# Nanobody recognition of the strand face of an SH3 domain-containing protein

A surface built from β-strands and their flanking loops poses a mixed chemical problem. Where aromatic and aliphatic side chains lie among charged ones, a binder has to cover the nonpolar surface while compensating any polar groups that it removes from water. The site examined here, on an SH3 domain-containing protein from Ascaridoidea, was of this kind, and the binder was a nanobody (VHH).

Target sequence: MMTSSENNTSNAEHEIRNDDKTKQICRVLYDFNANADDEITIKAGDCVIIEGRINDDWLYGYTISDKSKTGRFPTTYVTQ

Starting nanobody: EVQLVESGGGLVQAGGSLRLSCVASGIIVSSNRLAWYRQPPGNERDWVATIKGGIVWYADSVKGRFTVSRDNAKNTLYLQMNSLEPEDTATYYCWDFDDDIWGQGTLVTVSS

Folding the sequences together gives this model.
């Protein structure tokens, strides 16, 4: 896997969305329905931006389609 | 217009504690999605924690040692850092996701 920082990108190319320069974008493999207030629902075929890792089982991030949807989702439900 | 100002960084010995502050203007701290990030020397920025509403998410590397809180009367976000390790050495940034505004950062150095 390659991060956006290794894509021959100039330092200023992504200044509009500063937080997107170093973040991993992953495709959702399976539907996951939120079961708690700190989880988000994600749907297969969508993409998520990973802000970071909570533990072996959970990632933290938000959906590209609706950035207001933020929370944790299962590590194994997205490609890495 | 929207402005975030971090403070509270400094030099501390391993095992020590610091509290960082992020004073906001132009937004209401209790309503925005706010985050702490850190950039270790020579490395990329890493996510530390995010607060939205009454919910906080923490990165694996800081959970149990760092606590996010806020003081709505002072419009200020805090990061309480305990049990500091040399690996916590970084410039710490407050970030407003909703407006895509970063503070200037505050340097934390943890000596062994």
């Amino acid at each position: 896997m390659m991060t956006s920082s290794e894509n021959n990108t100039s330092n200023a190319e992504h200044e509009i969305r500063n937080d997107d320069k170093t973040k991993q974008i992953c495709r959702v493999l399976y539907d996951f329905n939120a079961n708690a207030d700190d989880e988000i629902t994600i749907k297969a075929g969508d993409c998520v931006i990973i802000e970071g890792r909570i533990n072996d089982d959970w990632l933290y991030g938000y959906t590209i389609s609706d950035k207001s949807k933020t929370g944790r989702f299962p590590t194994t439900y997205v490609t890495q | 217009e929207v402005q975030l100002v971090e403070s509270g960084g400094g030099l501390v010995q391993a095992g020590g504690s610091l509290r960082l502050s992020c004073v906001a203007s132009g937004i209401i701290v209790s309503s925005n999605r706010l985050a702490w990030y850190r950039q270790p020397p020579g490395n990329e920025r890493d996510w530390v924690a995010t607060i939205k509403g009454g919910i906080v998410w923490y990165a694996d590397s800081v959970k149990g040692r760092f606590t996010v809180s806020r003081d709505n009367a002072k419009n200020t976000l805090y990061l309480q850092m305990n049990s500091l390790e040399p690996e916590d050495t970084a410039t710490y940034y407050c970030w407003d996701f909703d407006d895509d505004i970063w503070g200037q950062g505050t340097l934390v150095t943890v000596s062994s």

Residues were numbered sequentially along each chain, not by an antibody scheme. All structures and outcomes were computed rather than measured, with changes in binding read from how a structure prediction model scored each interface. Every candidate was made from, and compared with, the best design so far, termed the template.

In the starting model, nanobody Trp47 lay against target Glu51, Gly52, Ile54 and Tyr60, while nanobody Trp57 covered target Asp38, Tyr60, Thr70 and Gly71. Nanobody Tyr37 hydrogen-bonded to target Glu51, and nanobody Asp60 formed a salt bridge with target Arg53.

## R33Y

Arg33, in CDR1, hydrogen-bonded to target Thr70 and rested against it. Its replacement by tyrosine was predicted to be strongly deleterious. No reliable pose emerged, but a rigid, neutral ring was probably a poor substitute for a long, flexible cation.

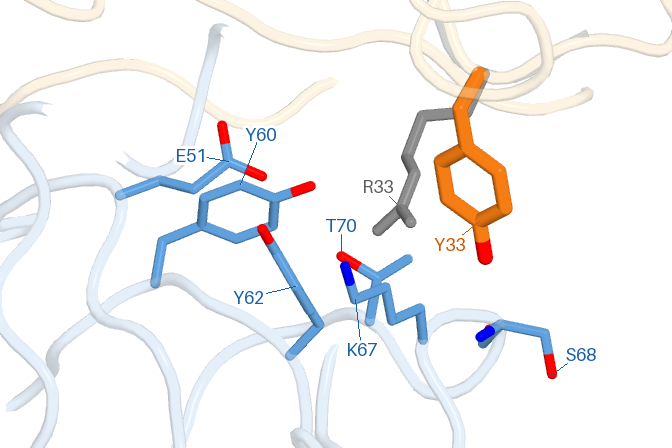
R33Y overlaid on the template pose, with the old side chain gray, the new one orange, and target residues including Glu51, Tyr60 and Thr70 blue. The close-ups each come from a single predicted structure, whose polar contacts are dashed; a bond that most other predictions lack is treated as absent in the text.

## T50H

Histidine replaced Thr50, a CDR2 residue in contact with target Tyr60. This candidate was expected to be a much weaker binder and could not be placed with confidence. The imidazole may have been too bulky for the space beside the tyrosine.

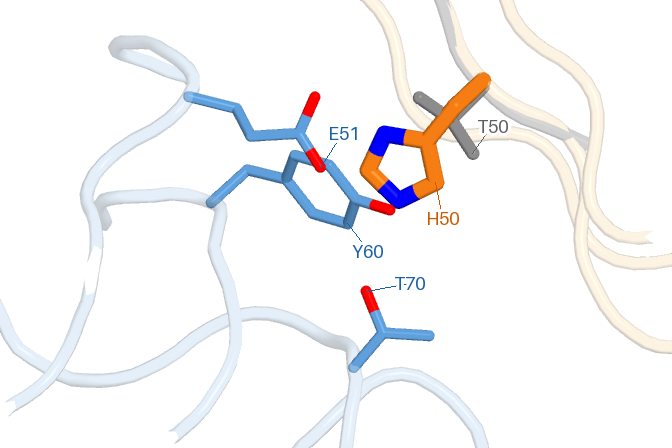
T50H overlaid on the template pose, near target Glu51, Tyr60 and Thr70.

## R33S and I55E

Arg33, the partner of target Thr70, became serine, while Ile55 in CDR2, which lay against target Asp37 and Asp38, became glutamate. The pair was far inferior by the score, and its pose was uncertain. Lost reach and repulsion between carboxylates were both plausible causes, but could not be separated.

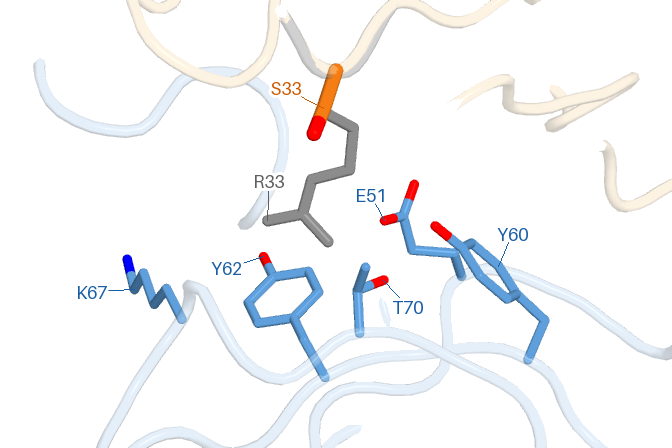
R33S overlaid on the template pose, near target Glu51, Tyr60 and Thr70.

## V56I and F97L

Val56 in CDR2, which had no persistent target contact, became isoleucine. Phe97 in CDR3, which packed against target Tyr62 and Lys67, became leucine. Together the mutations were predicted to be highly deleterious, leaving no dependable pose. Loss of the aromatic contact was a possible cause, although this candidate isolated neither change.

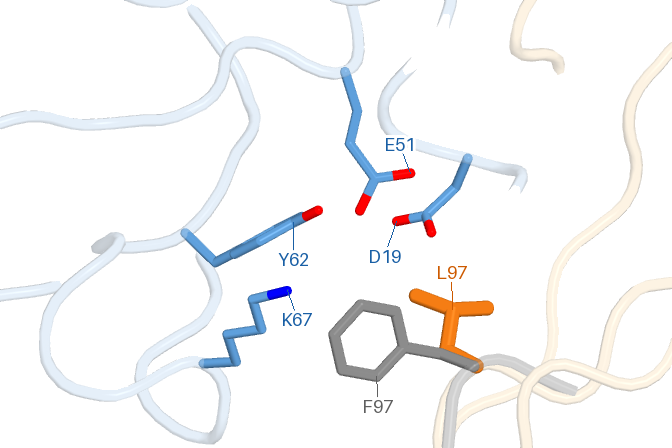
F97L overlaid on the template pose, near target Glu51, Tyr62 and Lys67.

## R33V and F97T

Valine replaced Arg33, beside target Thr70, and threonine replaced Phe97, beside target Tyr62 and Lys67. A weaker binder was expected. The nanobody adopted a different pose, in which Val33 grazed target Glu51, Gly52 and Arg53, and Thr97 only just reached that arginine. The two short side chains apparently could not sustain the original arrangement.

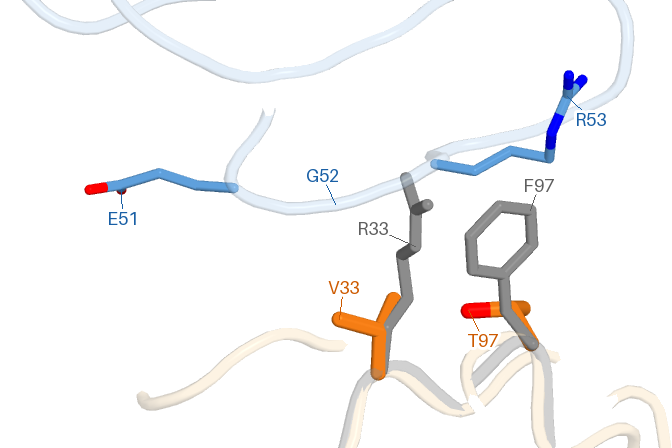
R33V and F97T near target Glu51, Gly52 and Arg53, with the template overlaid on the candidate's pose.

## F97L

Phe97, the contact for target Tyr62 and Lys67, was next changed to leucine alone. The candidate was far inferior by the score and had no well-defined pose. F97L was therefore sufficient for a large predicted loss without V56I, perhaps because leucine lacks a broad, flat face.

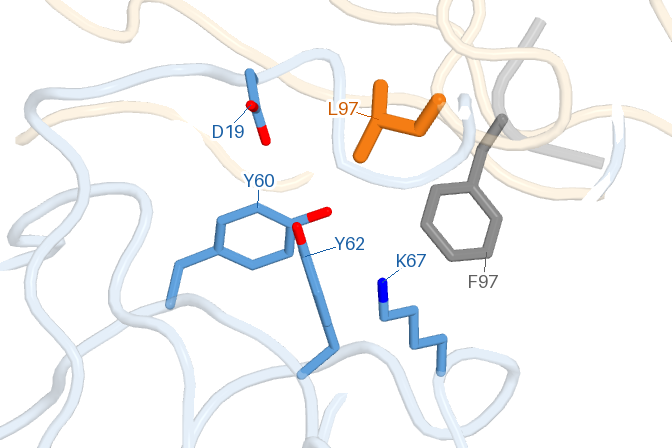
F97L with target Tyr60, Tyr62 and Lys67.

## D100Q

Asp100 in CDR3, which only brushed target Ile16, Arg17 and Asn18, became glutamine. This mutation was predicted to be strongly deleterious, and the complex could not be modelled reliably. Such marginal contacts did not explain the result.

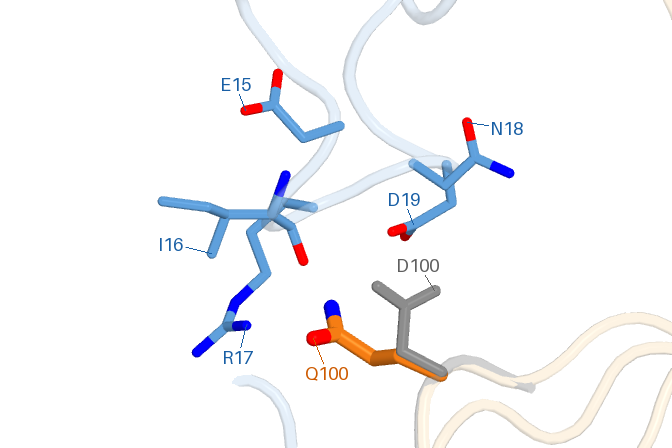
D100Q overlaid on the template pose, near target Ile16, Arg17 and Asn18.

## R33K

Lysine was substituted for Arg33, the hydrogen-bond partner of target Thr70. The resulting nanobody was expected to be a far weaker binder, and its placement was uncertain. Positive charge alone thus seemed insufficient, suggesting a need for arginine's reach or its several hydrogen-bond donors.

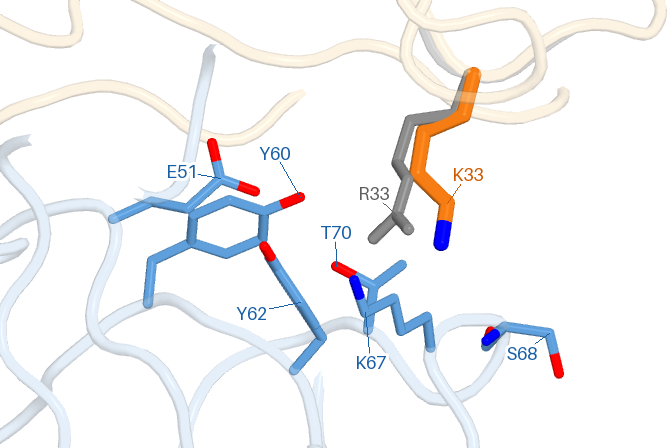
R33K overlaid on the template pose, near target Glu51, Tyr60 and Thr70.

## G54K

Gly54 in CDR2, which made no consistent contact with the target, became lysine. The mutation was predicted to be beneficial and entered the template. Lys54 also lacked a steady partner. Elsewhere, nanobody Asp60 gained contact with target Asn55, and nanobody Trp102 left target Asn18. The contacts offered no direct explanation, although an effect on loop conformation or overall charge was possible.

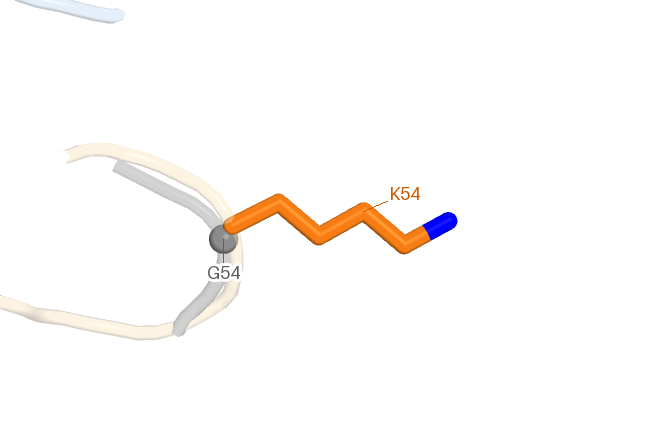
G54K, with no target residue close enough to be drawn.

## F97L with Lys54 present

On the new template, leucine again replaced Phe97 against target Tyr62 and Lys67. By the score, this candidate was markedly inferior. The pose shifted, and Leu97 settled against target Glu51 instead. The phenyl ring therefore appeared to help hold the nanobody in register.

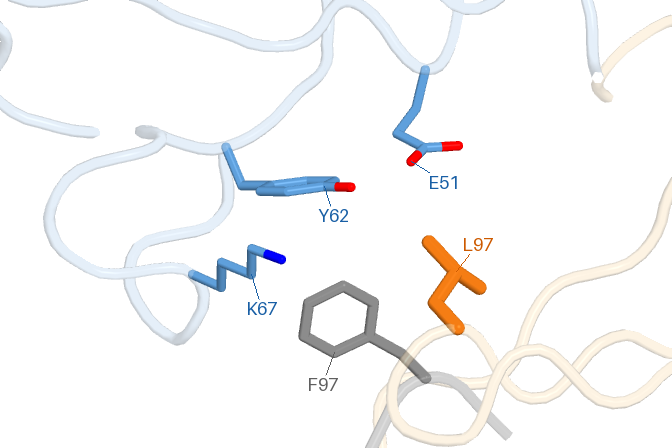
F97L with target Glu51, Tyr62 and Lys67.

## F97W

Tryptophan was then placed at position 97, where phenylalanine met target Tyr62 and Lys67. It was predicted to be severely deleterious, with no trustworthy pose. Aromatic character was apparently not enough, and the larger indole may not have fitted.

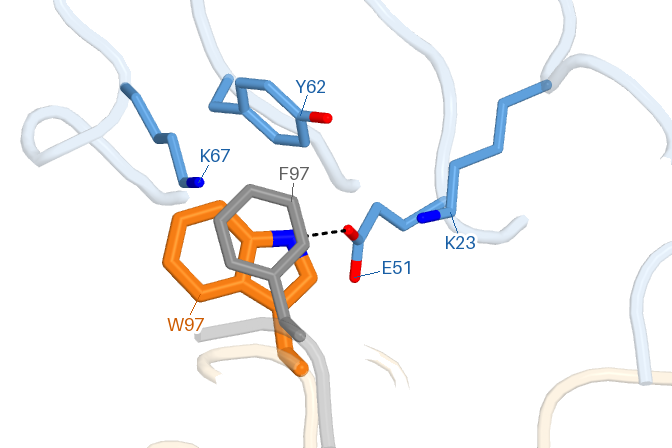
F97W with target Lys23, Glu51, Tyr62 and Lys67.

## I55T

Ile55, lying against target Asp37 and Asp38, became threonine. This candidate was expected to be a stronger binder and became the template, retaining Lys54. Thr55 kept only the contact with Asp38, while nanobody Trp47 gained one with target Arg53. A smaller, neutral, polar side chain plausibly suited the acidic loop better than a hydrocarbon did.

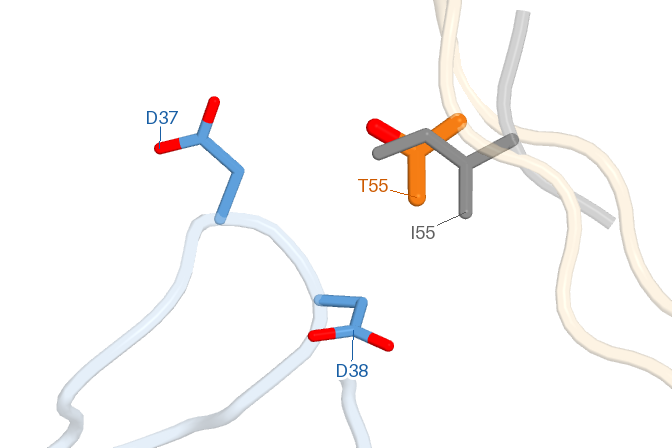
I55T beside target Asp37 and Asp38.

## T50S and A59V

Two CDR2 residues changed together: Thr50, against target Tyr60, became serine, and Ala59, which grazed target Arg53 and Ile54, became valine. The candidate was superior by the score, and both mutations were carried forward.

Ser50 stayed against Tyr60 and added a hydrogen bond to it, whereas Val59 remained peripheral. Nanobody Arg33 also bonded to Tyr60, giving up a bond to the backbone of target Lys67, and nanobody Trp47 lost its contact with Arg53. Removing threonine's methyl group may have allowed better polar geometry around the tyrosine, but neither mutation was tested alone.

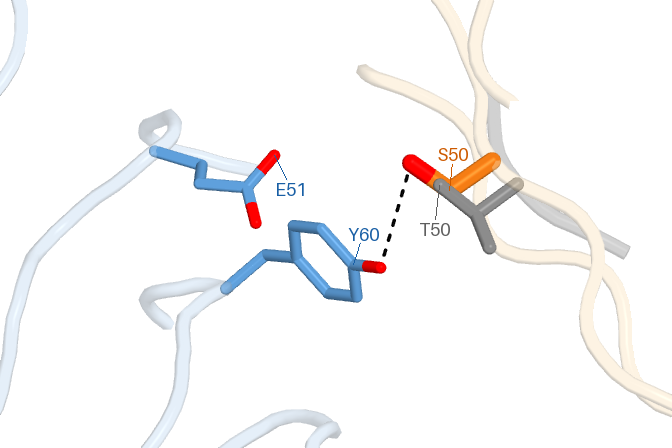
T50S beside target Glu51 and Tyr60.

## F97I

Isoleucine replaced Phe97, which still rested on target Tyr62 and Lys67. A much weaker binder was expected. Ile97 made only glancing contact with target Glu51 and Tyr60. Nanobody Arg33 lost a salt bridge to Glu51 and returned to the Lys67 backbone, and both it and nanobody Ser50 lost their hydrogen bonds to Tyr60. The phenyl ring thus seemed to support the neighbouring polar network.

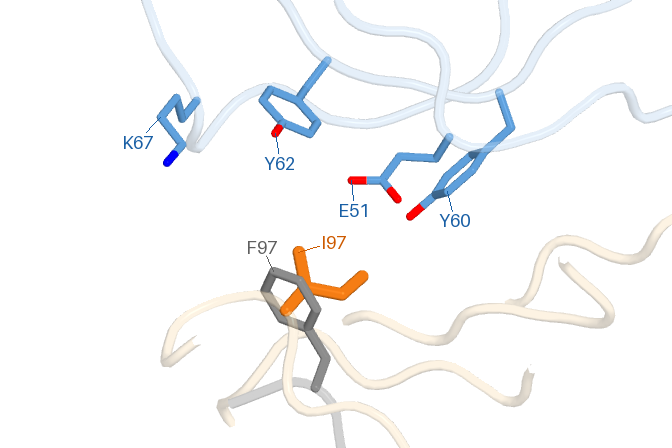
F97I with target Glu51, Tyr60, Tyr62 and Lys67.

## R33H

In this template, Arg33 formed a salt bridge with target Glu51, hydrogen-bonded to target Tyr60 and touched target Thr70. Mutation to histidine was predicted to be strongly deleterious. His33 preserved the latter two interactions but not the salt bridge. Nanobody Trp57 and Trp95 also lost contact with target Thr70 and Lys23, respectively. Being shorter and mostly neutral, histidine probably could not pair with the glutamate.

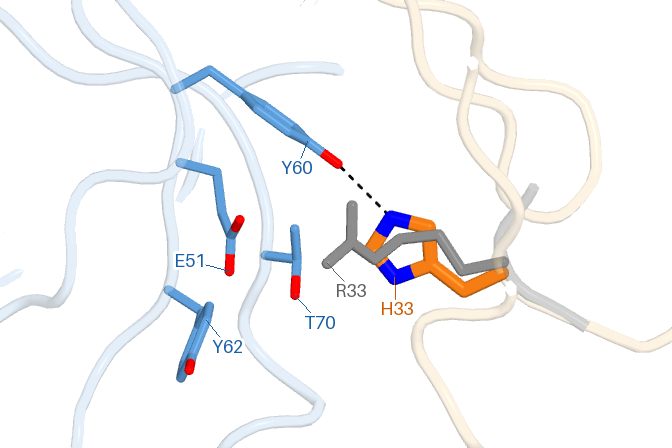
R33H with target Glu51, Tyr60, Tyr62 and Thr70.

## V59Y

Val59, at the fringe of target Arg53 and Ile54, became tyrosine. The candidate was inferior by the score. Tyr59 still only skimmed those residues, but the pose shifted: nanobody Trp47 regained target Arg53, and nanobody Trp95 left target Lys23. The added bulk may have displaced the nanobody without supplying useful contact.

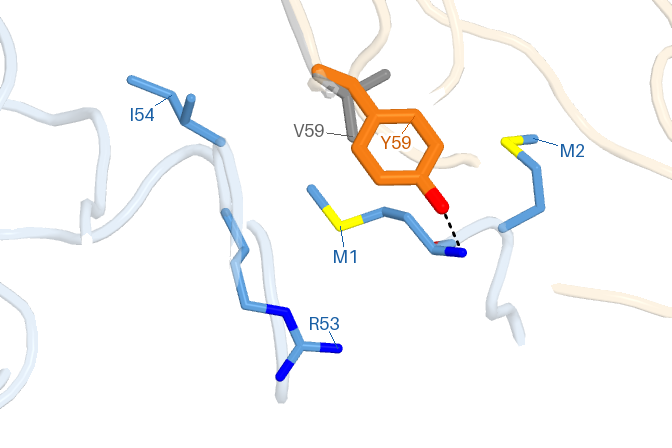
V59Y near target Arg53 and Ile54, with the template overlaid on the candidate's pose.

## G54K, I55T, T50S and A59V together

The best design carried these four mutations. It was expected to be a much stronger binder than the starting nanobody, and its interface was modelled with confidence.

Final sequence: EVQLVESGGGLVQAGGSLRLSCVASGIIVSSNRLAWYRQPPGNERDWVASIKGKTVWYVDSVKGRFTVSRDNAKNTLYLQMNSLEPEDTATYYCWDFDDDIWGQGTLVTVSS

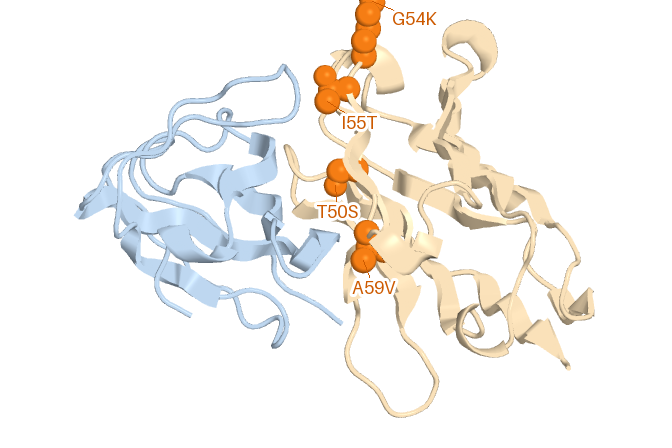
The whole final complex, with the target pale blue, the nanobody pale orange, and side chains that differ from the start as orange spheres.

The predictions favored a polar network around target Glu51 and Tyr60, flanked by aromatic packing. On the nanobody, this meant arginine at position 33 to engage both residues, and phenylalanine at 97 against target Tyr62 and Lys67. Small hydroxyl side chains were preferred at 55, beside the acidic loop, and at 50, although serine there was assessed only with Val59. Lys54 and Asp100 were favored for reasons the contacts did not reveal.

Nanobody Trp47 and Trp57 covered the strands, Tyr37 hydrogen-bonded to target Glu51, Asp60 bonded to target Ile54 and Asn55, and Trp95 met target Lys23. These positions were never varied, so their preferences remained untested.

The predictions disfavored every tested replacement of Arg33 or Phe97, however conservative, as well as glutamine at 100 and bulky rings at 50 and 59. Glutamate at 55 was also suspect, though it appeared only alongside R33S.